# Substitutions in a nanobody against FliW

The target is the flagellar assembly factor FliW from Paenibacillus.

Target sequence: MIVQSTRFGEIDVSDEQLITFEAGIFGFETNRRYALLQLDNEDPTFHVLQSLSDADLAFVIAEPFLFEPAYEFELPKAISEQLEIKNEGDTQVFGIVSVRAKDNVTMNLKAPIILNKKRNKAAQIILESTNHPIRHSLIKGGA

Starting nanobody, numbered sequentially rather than by an antibody scheme: DVQLQASGGGSVQAGGSLRLSCVASQNLSSALSVGWYRQVPGSQRERVALITLLRTTVAGSVEGRFTISRDNAKNSIYLQMNNLKPEDSAVYYCRAFWDFLYWGQGTQVTVSS

The predicted pose of the binder on its target:
Amino acid sequence: MIVQSTRFGEIDVSDEQLITFEAGIFGFETNRRYALLQLDNEDPTFHVLQSLSDADLAFVIAEPFLFEPAYEFELPKAISEQLEIKNEGDTQVFGIVSVRAKDNVTMNLKAPIILNKKRNKAAQIILESTNHPIRHSLIKGGA
Amino acid sequence: DVQLQASGGGSVQAGGSLRLSCVASQNLSSALSVGWYRQVPGSQRERVALITLLRTTVAGSVEGRFTISRDNAKNSIYLQMNNLKPEDSAVYYCRAFWDFLYWGQGTQVTVSS
Repeated sequence: MIVQSTRFGEIDVSDEQLITFEAGIFGFETNRRYALLQLDNEDPTFHVLQSLSDADLAFVIAEPFLFEPAYEFELPKAISEQLEIKNEGDTQVFGIVSVRAKDNVTMNLKAPIILNKKRNKAAQIILESTNHPIRHSLIKGGA
Repeated sequence: DVQLQASGGGSVQAGGSLRLSCVASQNLSSALSVGWYRQVPGSQRERVALITLLRTTVAGSVEGRFTISRDNAKNSIYLQMNNLKPEDSAVYYCRAFWDFLYWGQGTQVTVSS
């Protein structure tokens, strides 16, 4: 199918790339269908969620543990049931990345996106019982 | 408008060296990735080398011969190409990603036998 993006133009996406957020993403709850795009097949560090219905709406995402190996949380049972997760290996976790001016690149570690890779269903959740920051800097000496 | 200006291409004999430069109009220190790609006519653009927030990678075909670097103070990305082969002949493009992808205009590299 062809998806329109102001960032990337017309994109031909396969059905396996189509992700459903039944409750949407916070602040964008009416946008429930996205294409999951990988910018470089040889380095999967960053992905993009491109709205199927709003060409101007897209989110840059990445797996938080690539930047914070100790990142962890307990997935609420209600969310696991909503996403039809059967095996932990079927899940993938993303944080939304924000690029701002002057060395300001952050990831939202407080409200991760949980994807069931087998069903292509996802949800954004808020980790109320942890102190994970909303604006975790990705730029500080990443060594 | 972000602009990437690539330069440093040219003609060289096999075994020679070239250094490509790319100057960005936007601060590179916040870029999620910067890299060099190449394309021969009729083929897809292929990755040559990439710097991300996490790592630097190079294509297997140029490993040990090409080195990518950047100088954030000069807003510049470099590709040092050593021991060039005729197979390396292509148009070379720099690319930068903040939250949009931006491409340079390309610079031709021609390696003769």

All structures and binding outcomes here are computed, and none is measured.

## Mutant 1: L54F

The substitution is L54F, in CDR2, and the predicted hold on the target is looser. The binder's Leu54 packs against the target's Thr45, Leu66 and Phe67. The mutant cannot be placed on the target reliably, so no new contacts are available to explain the result. Leucine stays.

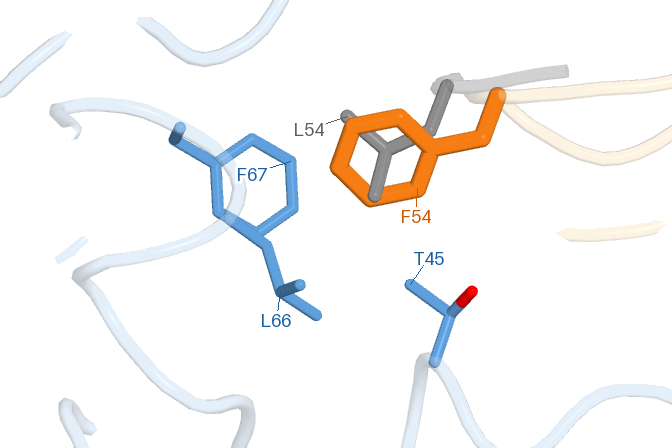
L54F beside target Thr45, Leu66 and Phe67, with the old side chain gray, the new one orange and target residues blue. The close-ups each come from a single predicted structure, whose polar contacts are dashed; the text counts only contacts that most of the models share.

## Mutant 2: T52D

Built from the starting design, T52D is predicted to be the stronger binder. Thr52, in CDR2, only grazes the target's Asp43 and Thr45, whereas Asp52 forms a hydrogen bond to Thr45. A carboxylate is a good acceptor for a hydroxyl group, which probably accounts for the gain. This mutant becomes the running best.

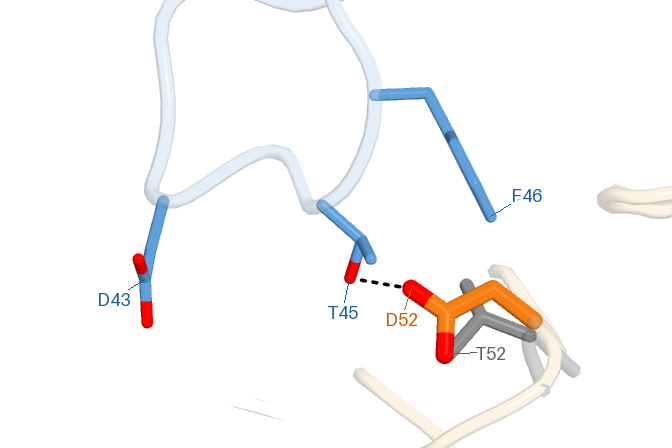
T52D with target Asp43, Thr45 and Phe46.

## Mutant 3: F97T

With F97T, in CDR3, predicted target engagement is reduced relative to the running best. The binder's Phe97 lies against a hydrophobic patch formed by the target's Phe8, Leu39 and Val60, of which threonine reaches only Leu39. Among other shifts, binder Asp99 gains a salt bridge to target Arg7, but binder Arg47 loses those to target Asp40 and Glu42. A short, polar side chain seems poorly suited to this patch, and it is not kept.

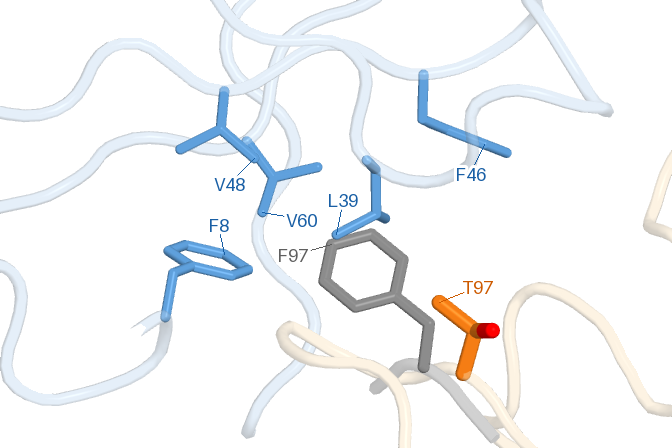
F97T with target Phe8, Leu39, Phe46, Val48 and Val60.

## Mutant 4: F97I

Taken on its own, F97I appears to disfavor binding in the model. Isoleucine is nonpolar, yet it too retains only the contact with target Leu39. The binder also loses the salt bridge from Arg47 to target Asp40 and the backbone hydrogen bond from Asp99 to target Arg7. Isoleucine and threonine both branch at the beta carbon, and bulk so near the backbone may fit badly here. Phenylalanine stays.

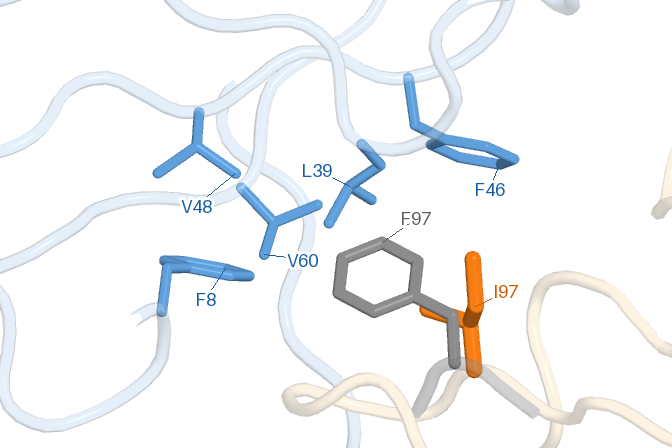
F97I with target Phe8, Leu39, Phe46, Val48 and Val60.

## Mutant 5: F97Y

It would seem that F97Y leaves predicted affinity far lower. Tyrosine still packs on the target's Phe8 and Leu39 but no longer on Val60, and the salt bridge from binder Arg47 to target Asp40 is again lost. The added hydroxyl may be costly to accommodate among nonpolar side chains, since it needs both room and a hydrogen-bonding partner. The running best is unchanged.

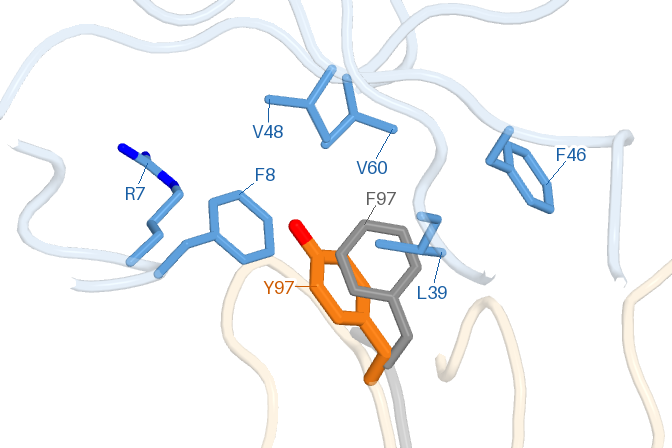
F97Y with target Arg7, Phe8, Leu39, Phe46, Val48 and Val60.

## Mutant 6: L54F

The substitution is L54F again, now alongside Asp52, and the predicted hold is looser. This time the ring is modelled against the same target residues as leucine: Thr45, Leu66 and Phe67. The binder's neighboring Arg55 loses its salt bridge to target Asp43, and binder Asp52 sits close to that same negative charge. The larger ring may disturb the loop without reaching any new partner, and it is discarded.

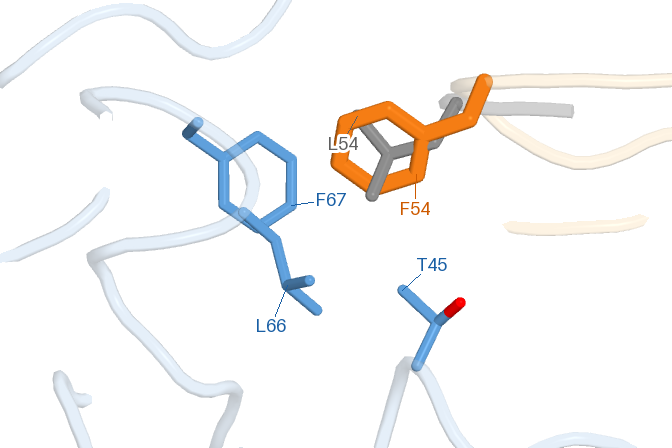
L54F with target Thr45, Leu66 and Phe67.

## Mutant 7: F100S

Made from the running best, F100S is the stronger binder by prediction. Both phenylalanine and serine at this CDR3 position pack on the target's Arg7, so the contact does not require a ring. Binder Arg95 gains a hydrogen bond to the backbone of target Leu39, while binder Arg55 loses its salt bridge to target Asp43. A smaller residue may let CDR3 settle more favorably. T52D/F100S becomes the running best.

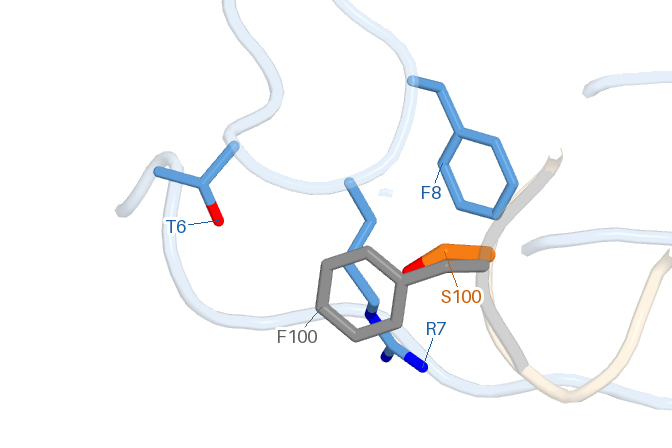
F100S with target Thr6, Arg7 and Phe8.

## Mutant 8: L54I

Computed target engagement with L54I is comparable to that of the running best. Isoleucine keeps leucine's contacts with the target's Leu66 and Phe67 but gives up Thr45, against which binder Asp52 now packs. This hydrophobic surface apparently accepts either aliphatic isomer. With no advantage to the substitution, leucine stays.

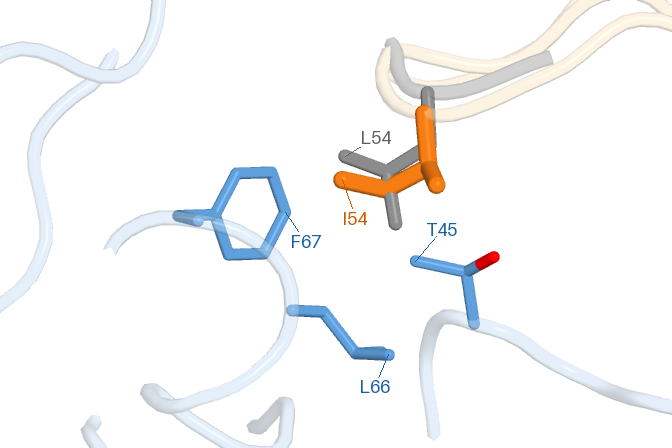
L54I with target Thr45, Leu66 and Phe67.

## Mutant 9: S100G

Taken alone, S100G appears binding-neutral in the prediction. Serine packs on the target's Arg7, whereas glycine only brushes Arg7 and Phe8, and the binder's adjacent Asp99 takes up packing on Arg7. The earlier gain at this position therefore probably owes more to removing the ring than to adding a hydroxyl. Serine is retained.

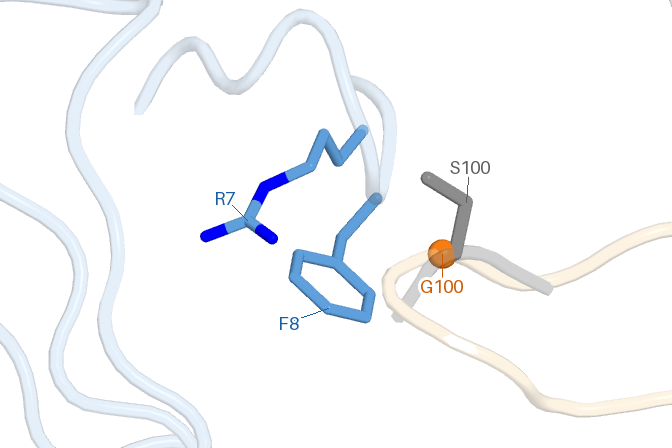
S100G with target Arg7 and Phe8.

## Mutant 10: S30L

S30L, in CDR1, would seem to leave predicted affinity lower. The binder's Ser30 has only glancing contact with the target's Val99, Arg100, Asp103 and Val105. Leucine packs on target Asp103 and Asn104, polar partners that offer little to a hydrocarbon side chain. Hydrogen bonds from binder Arg55 and Arg95 to the backbone of target Asp43 and Leu39, respectively, also disappear, suggesting a shift across the interface. Serine stays.

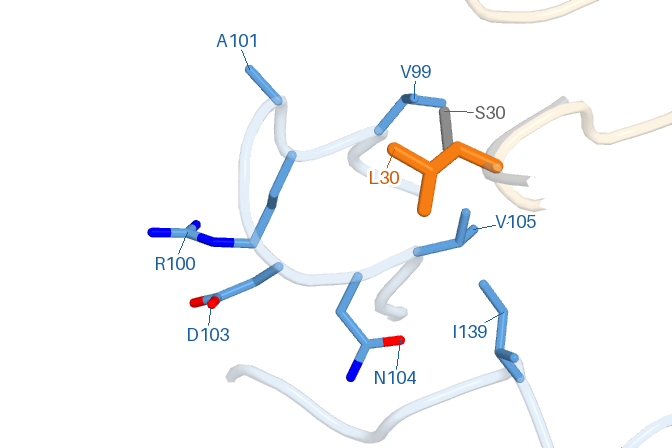
S30L with target Val99, Arg100, Ala101, Asp103, Asn104, Val105 and Ile139.

## Mutant 11: L101H

The substitution is L101H, in CDR3, and the predicted hold is much looser. Histidine touches the target's Phe8 and Leu39 just as leucine does, but it brings a polar ring to a hydrophobic surface. Binder Arg95 loses both its hydrogen bond to the backbone of target Leu39 and its salt bridge to target Asp40, and binder Arg55 loses its bond to the backbone of target Asp43. Keeping the same neighbors seems to count for little when the chemistry is mismatched. Leucine is retained.

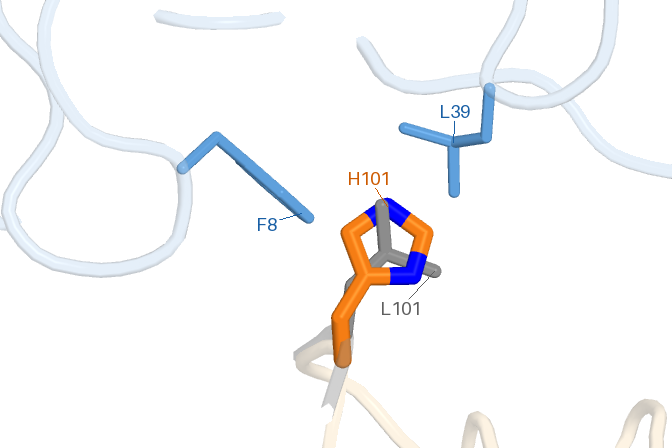
L101H with target Phe8 and Leu39.

## Mutant 12: F97L

The F97L mutant of the running best is expected to be the stronger binder. In this background, Phe97 packs on the target's Phe8, Leu39, Phe46 and Val60. Leucine keeps only Leu39 and Phe46, but binder Leu101 gains a backbone-to-backbone hydrogen bond with target Arg7.

Fit thus seems to matter more than breadth of contact. Leucine lacks the hydroxyl of tyrosine and threonine and the beta branch of isoleucine and threonine, although those residues were tested before F100S was added. T52D/F97L/F100S becomes the running best.

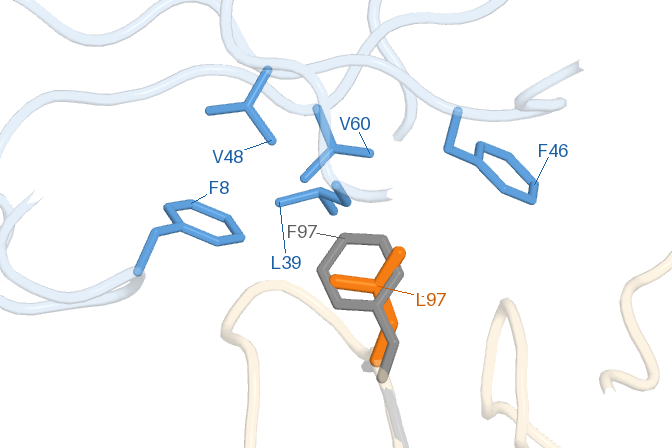
F97L with target Phe8, Leu39, Phe46, Val48 and Val60.

## Mutant 13: L32M

With L32M, in CDR1, modelled target engagement is greatly reduced relative to the running best. The binder's Leu32 sits among the target's Phe46, Val97, Val99 and Val105. Methionine trades Val99 for Val60, and binder Trp98 also loses its packing on target Val99. New polar contacts, from binder Asn27 to target Asp103 and binder Arg47 to target Glu42, do not compensate. The site appears to prefer compact leucine to a longer, flexible chain, and leucine stays.

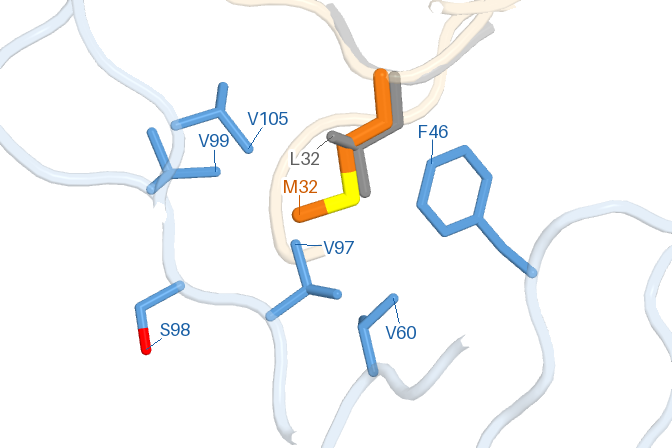
L32M with target Phe46, Val60, Val97, Ser98, Val99 and Val105.

## Mutant 14: S29D

By itself, S29D appears binding-neutral in the model. Ser29, in CDR1, forms a hydrogen bond to the target's Asp103, and aspartate replaces that bond with a close approach of like charges. A penalty would be reasonable, and the contacts do not explain its absence. The substitution is not carried forward.

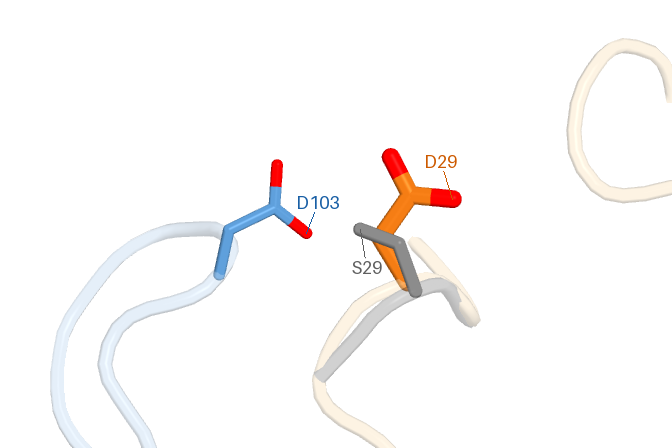
S29D with target Asp103.

## Mutant 15: L54I

It would seem that L54I, retested on the current running best, leaves predicted affinity about where it was. Isoleucine again keeps the target's Leu66 and Phe67 and loses Thr45, which suggests that this position's contact with Thr45 is dispensable. Leucine stays.

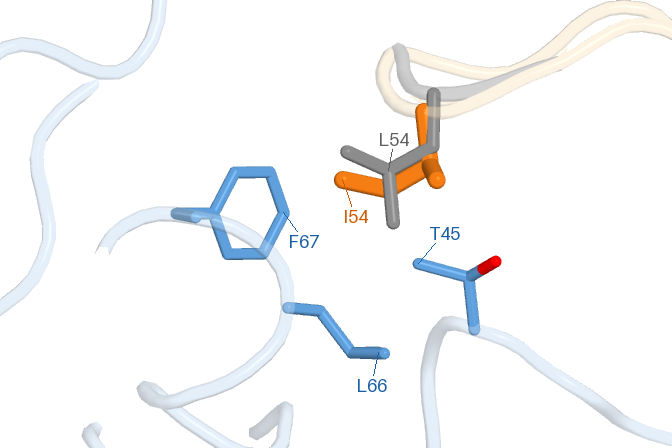
L54I with target Thr45, Leu66 and Phe67.

## The final design

The best design overall is T52D/F97L/F100S. It is predicted to bind far better than the starting nanobody, and its interface is modelled with confidence.

Final sequence: DVQLQASGGGSVQAGGSLRLSCVASQNLSSALSVGWYRQVPGSQRERVALIDLLRTTVAGSVEGRFTISRDNAKNSIYLQMNNLKPEDSAVYYCRALWDSLYWGQGTQVTVSS

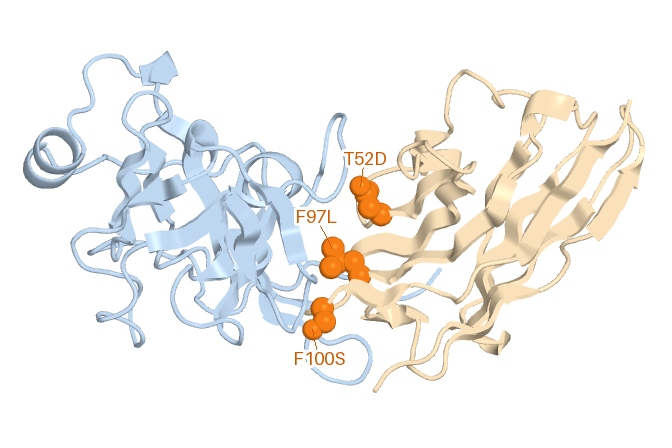
The final complex, with the target pale blue, the binder pale orange and the side chains that differ from the start as orange spheres.

## What FliW wants from a binder

The predictions favor aliphatic side chains of closely matched shape on the target's hydrophobic surfaces. Binder Leu32 covers target Phe46, Val97, Val99 and Val105, while binder Leu97 covers target Leu39 and Phe46, and binder Leu101 covers target Phe8. Binder position 54 takes leucine or isoleucine against target Leu66 and Phe67. The binder's Leu53 and Trp98 add packing but were not varied.

Among the polar contacts, the predictions favor aspartate at binder position 52, bonded to target Thr45, and a small residue at binder position 100, beside target Arg7. The final model also joins the CDR3 backbone to target Arg7, and binder Tyr37 and Arg95 to target Asp40.

In the binder, the predictions argue most strongly against methionine at 32, tyrosine at 97 and histidine at 101. They also disfavor beta-branched residues at 97, phenylalanine at 54 or 100, and leucine at 30, where it meets a polar stretch of the target.